Q: The target is a microsporidian eIF4E, the translation initiation factor that binds the mRNA cap: MELASQWVFWQNSNDESNAKSWGDDLVAVGEVSTVPEFLYLCDEISNAGIGRLCTMNLFRKGIKPMWEDEANIDGGRIIMDVPVSGKDNVGELWKRTMAFCVSNTVDNICGCVFNEKQSFYKIAIWFGKDYNQDVIKDMWQEALGPGRLSIYSFLHKKSLDSSKGKKKWGGRR

The starting binder is this nanobody: QLQLVESGGGLVQAGGSMRLSCAASRNIRGVVVGWHRQAPGKQRELVAKIYYEYTYYADSVKGRFTISRDNTKNTVYLQMNSLKVEDTAVYYCAALDVRELKFYWGQGTQVTVSS

Predicted structure:
């Protein structure tokens, strides 16, 4: 009953001062290697509930839930925004997202992130090097089930560094 | 509920081939289906799994085993070629329904590879 990879569950504090220092307050709180361990984690999350400004991360062992990690830096995110009106369903969407990630054996899925904001929820899949992001998006939507979901994507490098637009890969002549 | 029924096991000579079948009681699109095996005195181990068109194989079976799916028959197959004595085990079909968050086992089928 082993997963194809080992996965690490990370959680941030709900302290708003820590929200200004992304990555500095991430704590690895569990590791899952089997389907029963994964399902137990899902039950523990359901029992604990979701706190204000809650952030949860599930990433392959060896990948930190930070865009600067070597596995993430050349990739991007597929993001689903869930309005507050979807509060009763968002826990199931998160669990299905985690199940989708641990079940996927291809396409450089690095991990997934849950963020509870003041007026909405964000659930994201982080993917590595640009492979099949449209395919991942379509499969994720099917795993999430029926419903009208706001899903979009972007690349990490494109969002962070416009200065590199002057330098070509492999340099100039 | 999802029921899984394995078939196709038996006795085979080393170097031979065998195909296992796992018939599911309902549609398995969006369901992760895999084959596990348990040799006597060993822990059960993942052999191969399929999710949509994507496959995974344990290193010990890569290049020899192929997992495939027929959605019209709700059936997953494990084609086992170049069989070795070390492949002797009970083979179990297993499924994780991603939407239900539930895991299911079949009853298992014996594969015996003789030298």
């Amino acid at each position: 009953m082993e997963l194809a990879s080992q996965w690490v569950f990370w959680q941030n504090s709900n302290d708003e001062s820590n929200a200004k220092s992304w990555g500095d307050d991430l704590v690895a709180v569990g590791e899952v290697s089997t389907v029963p361990e994964f399902l137990y984690l899902c039950d523990e999350i359901s029992n604990a509930g979701i706190g204000r400004l809650c952030t949860m991360n599930l990433f392959r062992k060896g990948i930190k839930p930070m865009w600067e990690d070597e596995a993430n830096i050349d990739g991007g995110r597929i993001i689903m925004d869930v309005p507050v009106s979807g509060k009763d369903n968002v826990g199931e969407l998160w669990k299905r997202t985690m199940a989708f990630c641990v079940s996927n054996t291809v396409d450089n899925i690095c991990g997934c992130v849950f963020n509870e904001k003041q007026s909405f929820y964000k659930i994201a899949i982080w993917f590595g090097k640009d492979y099949n992001q449209d395919v991942i998006k379509d499969m994720w939507q099917e795993a999430l089930g029926p419903g009208r979901l706001s899903i979009y994507s972007f690349l990490h490098k494109k969002s962070l560094d416009s200065s590199k637009g002057k330098k070509k890969w492999g340099g100039r002549r | 509920q999802l029921q899984l029924v394995e078939s196709g096991g038996g006795l085979v000579q080393a170097g031979g081939s065998m195909r296992l079948s796992c018939a599911a009681s309902r549609n398995i699109r969006g369901v992760v289906v895999g084959w596990h095996r348990q040799a006597p005195g060993k822990q059960r181990e993942l052999v191969a799994k399929i999710y949509y068109e994507y496959t995974y194989y344990a290193d010990s079976v890569k290049g020899r085993f192929t997992i495939s799916r027929d959605n019209t028959k709700n059936t997953v197959y494990l084609q086992m070629n170049s069989l070795k004595v070390e492949d002797t085990a009970v083979y179990y079909c297993a499924a994780l329904d991603v939407r239900e968050l539930k895991f299911y086992w079949g009853q298992g089928t014996q594969v015996t590879v003789s030298s």

Where do they meet?

A: The site combines target helices, around V35, K95 to S103, and M139 to A143, with loops around M1 to A4 and N104 to V106. All three of the binder's CDR loops take part, along with some framework. Numbering runs sequentially along each chain, not by an antibody scheme. Every structure and outcome here is a computed prediction, not a laboratory measurement. Each design edits the best binder so far, called the parent.

Q: What happens with T55->S in CDR2 and V98->F in CDR3?

A: A large predicted loss. In the parent, T55 only grazes target T105, while V98 rests against target A99 and F100. The edited binder cannot be placed reliably. A phenyl ring may be too big for the valine's space, but the two edits cannot be separated.

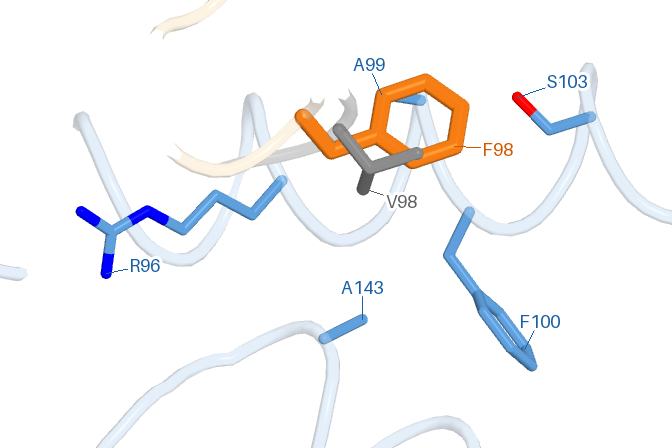
V98->F is overlaid on the parent's pose near target A99 and F100, with the old side chain gray, the new one orange and target residues blue. In every panel, a dashed line is a polar contact in that particular model; some don't hold up in repeat predictions, and the text doesn't count them.

Q: And Y54->N, in CDR2?

A: That is a predicted gain, and the design becomes the parent. The tyrosine lies against target V106, V135 and M139. Asparagine keeps only V106 of these but forms a hydrogen bond to target N104, suggesting that a small polar group suits this loop better than a large ring.

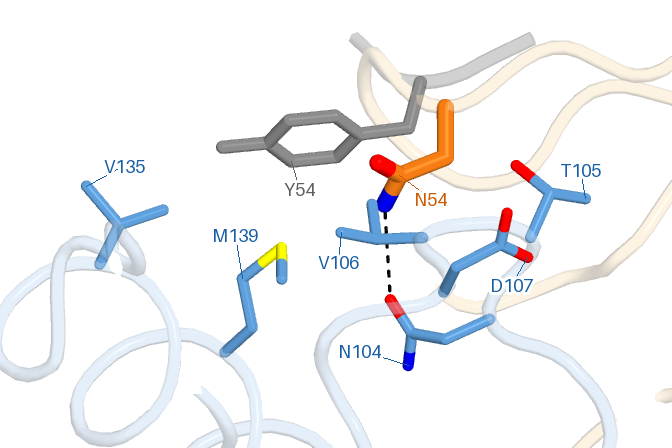
Y54->N is shown with target N104, V106, V135 and M139.

Q: What does R99->D do in CDR3?

A: It brings a large predicted loss. Binder R99 lies along target R96 and G145, hydrogen bonds to the backbone of target E142, and bonds to target R96 through its own backbone. With aspartate, no dependable complex emerges. It is probably too short, and cannot donate a hydrogen bond as arginine does.

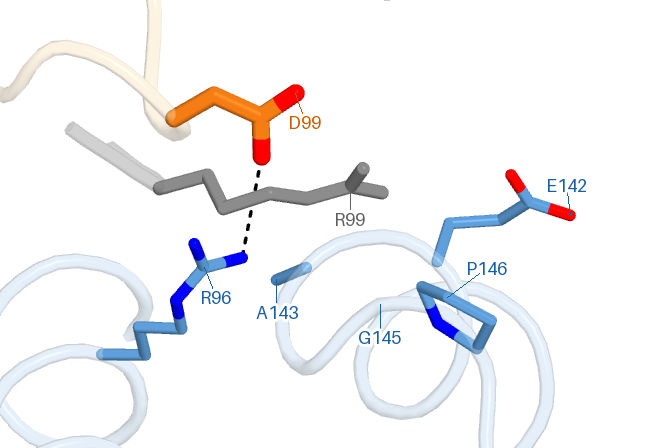
R99->D is shown with target R96, E142 and G145.

Q: How about K49->V with Y51->H, both in CDR2?

A: The pair gives a predicted loss. K49 skims the target's first few residues and T105, and valine settles against that threonine. Y51 meets target F100, S103 and N104, whereas histidine misses N104. Binder N54 also trades its bond to target N104 for a backbone bond to target T105. Either edit could be responsible.

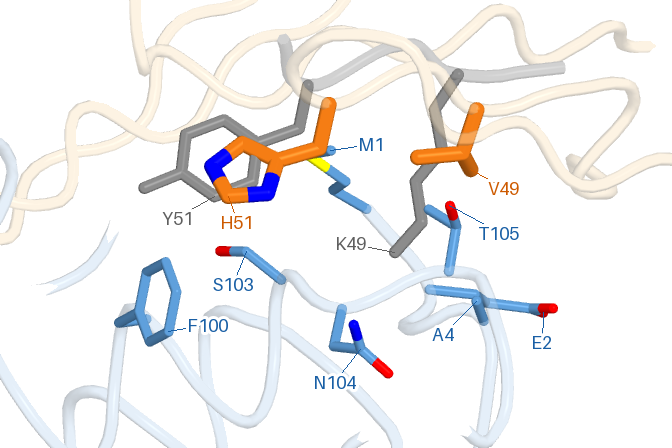
K49->V and Y51->H appear beside target M1, F100, S103, N104 and T105.

Q: What about R99->M?

A: A predicted loss. Methionine preserves the backbone bond to target R96 and the contact with target R96 and G145, but not the hydrogen bond to target E142. Binder Y51 also slips off target N104. A long nonpolar chain seems to stand in for arginine's stem but not its polar tip.

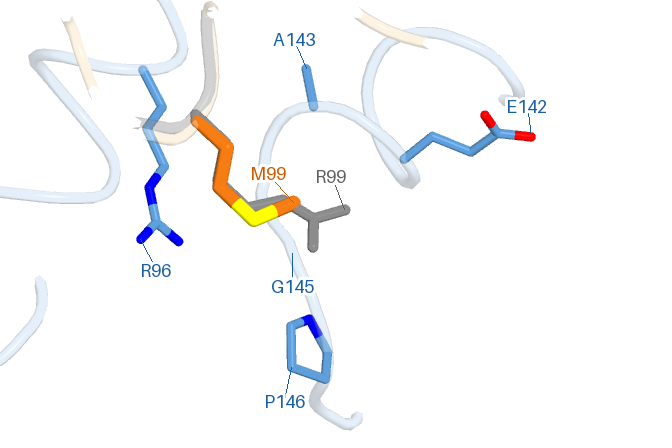
R99->M is drawn among target R96, E142 and G145.

Q: And R99->H?

A: Here the predicted loss is large. Histidine holds on to target R96 but leaves target G145, and bonds to the backbone of target A143 instead of E142. Taken together, the replacements suggest that both reach and a hydrogen-bond donor matter, so the parent keeps R99.

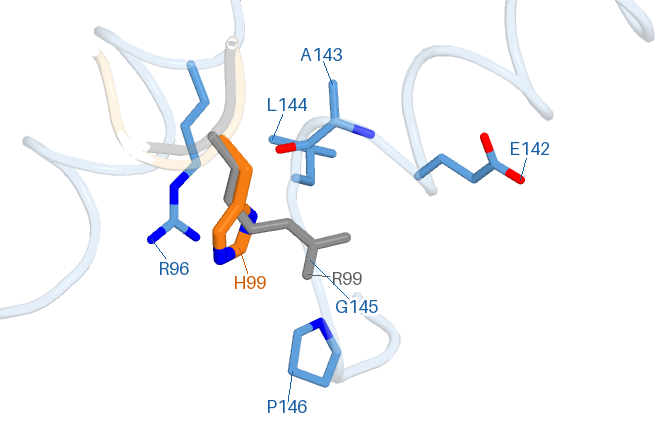
R99->H is shown near target R96, E142, A143 and G145.

Q: What follows from L101->D, also in CDR3?

A: A large loss is predicted. Leucine leans on target K95, and the aspartate design finds no convincing placement. An acid beside a lysine may look attractive, but much of a lysine is hydrocarbon, and the leucine probably covers that nonpolar stretch.

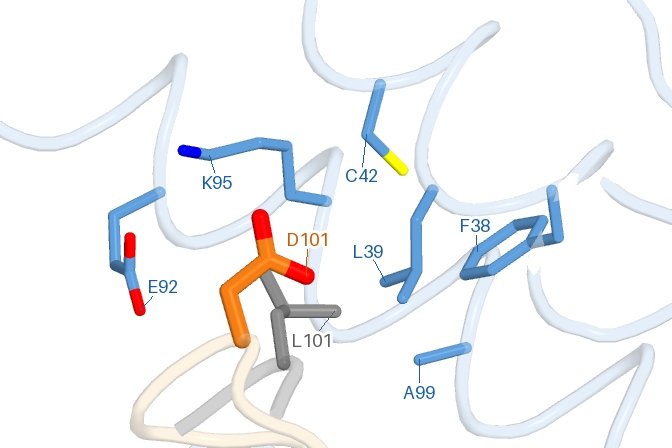
L101->D appears with target L39, C42, E92 and K95.

Q: What about A94->M, at the base of CDR3?

A: This too is a large predicted loss. Alanine just brushes target M1, and with methionine the binding arrangement is uncertain. So light a contact does not explain the result, though the longer chain might crowd the binder's own structure.

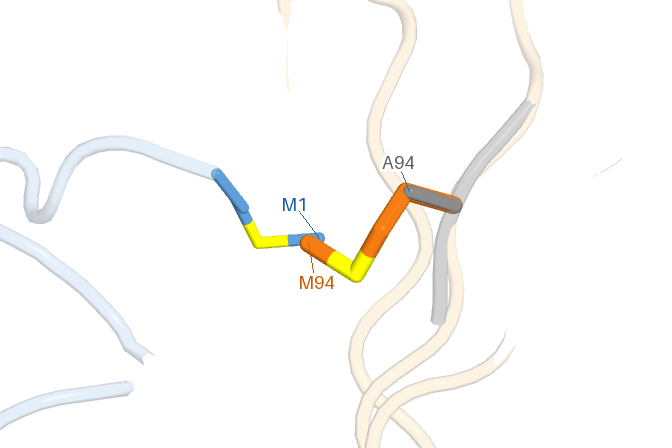
A94->M is overlaid on the parent's pose beside target M1.

Q: How does K49->F fare?

A: It ends in a large predicted loss. The lysine lightly touches target M1 to A4, V102 and T105, while the phenylalanine design has no trustworthy pose. A rigid ring may not fit where a flexible chain can thread between these segments.

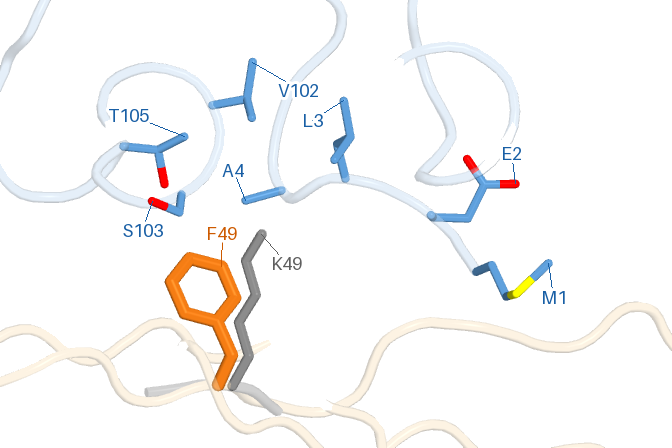
K49->F is drawn with target M1 to A4, V102 and T105.

Q: And T55->L?

A: The prediction is essentially unchanged, and the parent keeps threonine. Both residues hydrogen bond to target T105 through their backbone, which likely explains why the swap matters little. Binder N54 adds some contact with target N104, to no clear benefit.

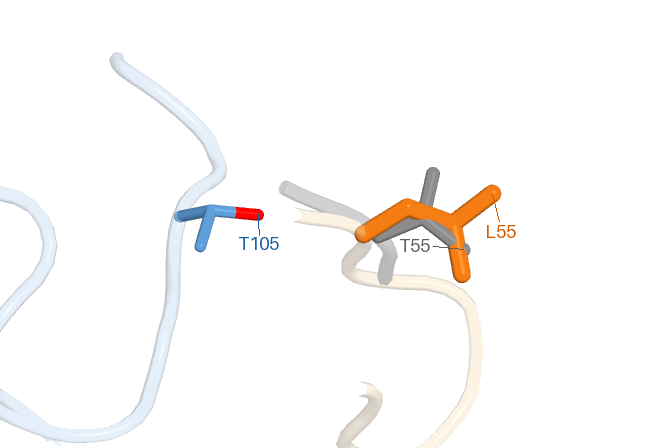
T55->L is shown beside target T105.

Q: What does Y51->I do?

A: It produces a predicted loss. Isoleucine touches target T105 in place of the tyrosine's partners, target F100, S103 and N104. Its neighbours shift too: binder Y52 no longer presses on target E142, and binder N54 loses its bond to target N104. A branched chain appears to be a poor substitute for the flat ring.

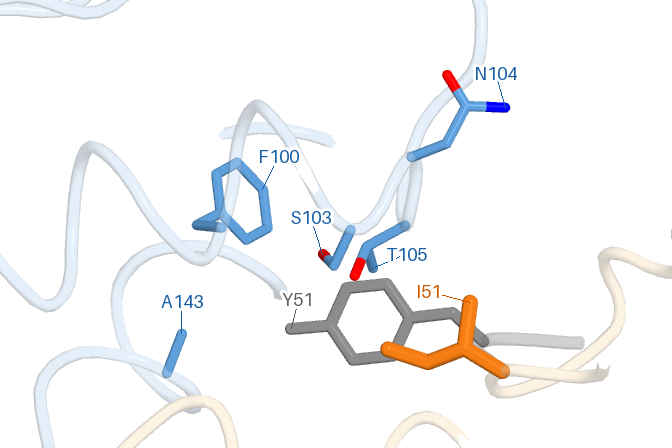
Y51->I appears with target F100, S103, N104 and T105.

Q: What about G30->V in CDR1 with Y56->L in CDR2?

A: Together they give a predicted gain, and both enter the parent alongside N54. Glycine has no steady partner, but valine reaches target E142. Leucine covers target A4 and T105 as the tyrosine does, and binder K49 closes in on target M1. The added packing is a plausible cause, though neither edit can be credited alone.

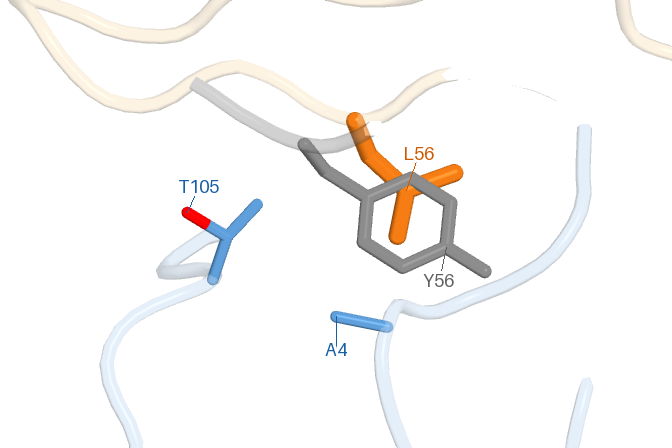
Y56->L is shown with target A4 and T105.

Q: And V32->I in CDR1 with L56->I?

A: The result is a large predicted loss. V32 sits against target M1 and S103, and L56 against target A4 and T105. With both isoleucines, the binder has no reliable position. Extra bulk at 32 or branching nearer the backbone at 56 could spoil a close fit, but this design cannot say which.

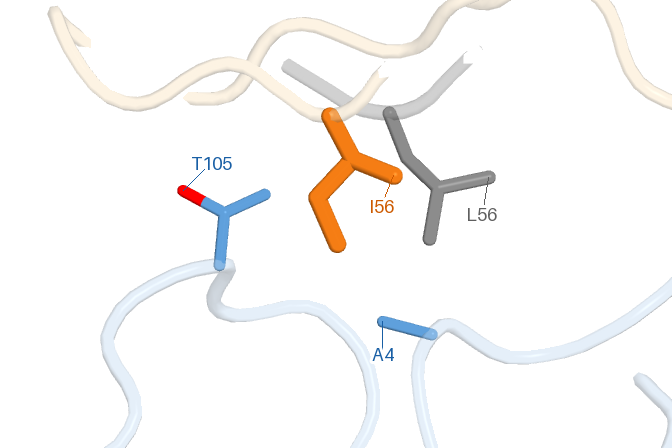
L56->I is drawn next to target A4 and T105.

Q: What happens with L56->N?

A: A loss is predicted. Asparagine makes only glancing contact with target A4 and T105, where leucine sits snugly. Both target residues carry methyl groups, so the patch probably prefers a nonpolar partner that can reach them.

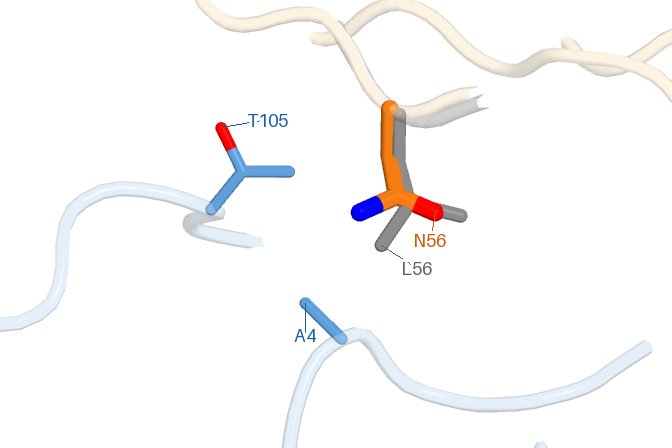
L56->N appears beside target A4 and T105.

Q: How about Y51->F with L96->I in CDR3?

A: That combination is a large predicted loss. Phenylalanine retains target F100 and S103 and adds target N104. Binder L96 rests on target V35 and L39, whereas isoleucine exchanges L39 for target M1, which binder K49 lets go. The lost helix contact may matter, but this design alone cannot assign the blame.

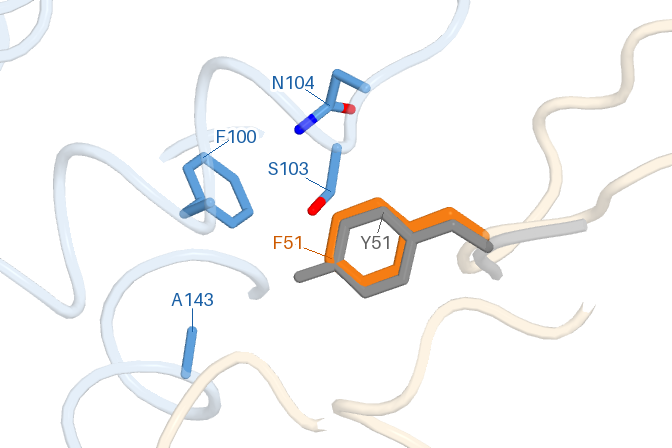
Y51->F is shown with target F100, S103, N104 and A143.

Q: And V32->T?

A: Neither a gain nor a loss is predicted, so valine stays. Threonine keeps the contact with target S103 and drops the one with target M1. Its shape is close to valine's, which hints that size counts for more than polarity here.

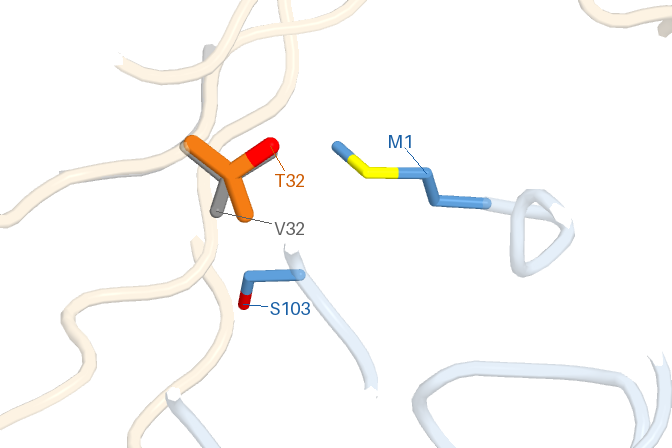
V32->T is drawn with target M1 and S103.

Q: What do Y51->M and Y52->F do together?

A: They cause a large predicted loss. Methionine keeps target S103 but loses target F100, as does binder V98. At 52, phenylalanine stays on target M139 and picks up F100, but without the hydroxyl it forfeits the hydrogen bond to target E142. The missing ring, the missing bond or both could account for it.

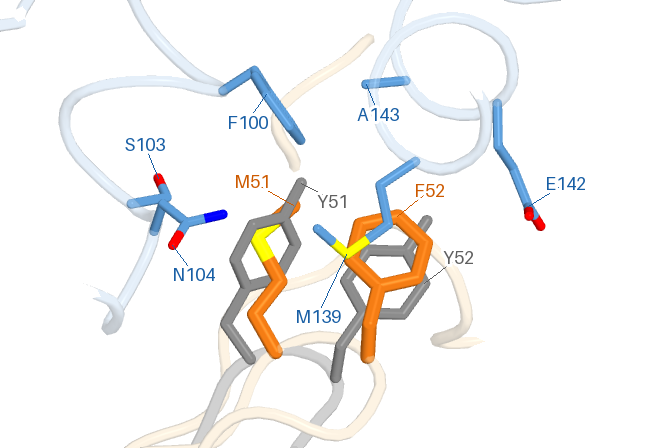
Y51->M and Y52->F appear among target F100, S103, M139 and E142.

Q: What about Y51->F by itself?

A: It gives a predicted gain and is carried forward. The ring still lies on target F100 and S103, while binder V30 now reaches target A143 and binder Y52 bonds to the backbone of target M139. Removing the hydroxyl may let this region settle closer. It also points to L96->I as the harmful member of the earlier pair.

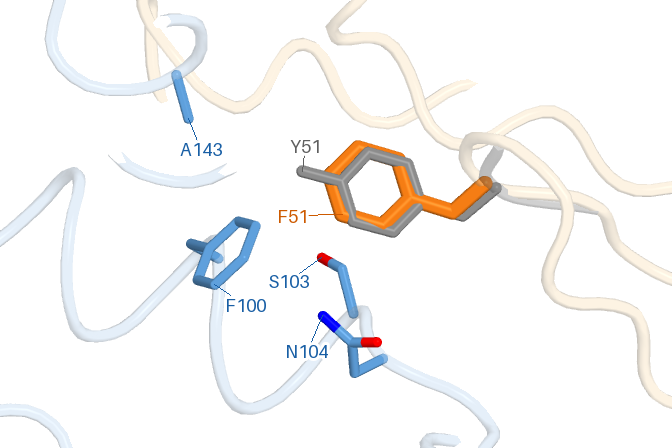
Y51->F is drawn beside target F100, S103, N104 and A143.

Q: Which design is best overall?

A: The one carrying G30->V, Y51->F, Y54->N and Y56->L. It shows a large predicted gain over the start, with a confidently modelled interface.

Its sequence is: QLQLVESGGGLVQAGGSMRLSCAASRNIRVVVVGWHRQAPGKQRELVAKIFYENTLYADSVKGRFTISRDNTKNTVYLQMNSLKVEDTAVYYCAALDVRELKFYWGQGTQVTVSS

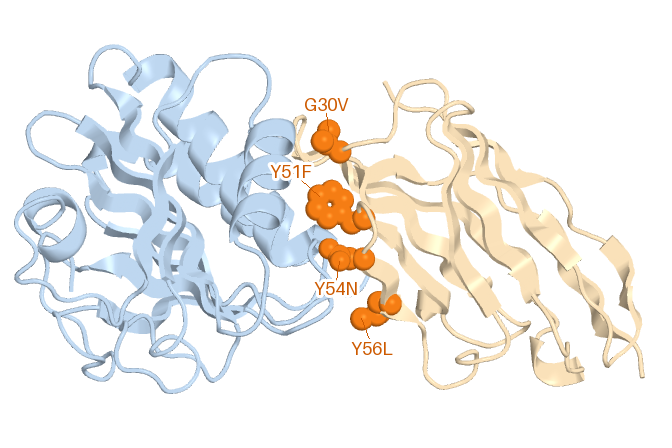
The whole final complex shows the target in pale blue, the binder in pale orange and the side chains changed from the start as orange spheres.

Q: So what does this target want from a binder?

A: The predictions favor closely fitted nonpolar side chains with a few well-placed polar groups. In the binder's CDR2, that means a six-membered aromatic ring at 51, preferably phenylalanine, against target F100 and S103. They also favor a small polar residue at 54 by the target's N104 to V106 loop, and a nonpolar one such as leucine at 56 over target A4 and T105.

In CDR3, they favor arginine at 99 reaching the backbone of target E142, leucine at 96 on target V35 and L39, and leucine at 101 along target K95. Target E142 is a hub in the best model, also taking a salt bridge from binder R29, a hydrogen bond from binder Y52 and contact from binder V30, though their separate contributions are unknown.

The binder tolerates leucine at 55 and threonine at 32. The predictions argue against aspartate at 99 or 101, isoleucine at 96, and bulky replacements for K49 or A94. Enlarging binder V32 or V98 also looks risky, but that evidence comes only from paired edits.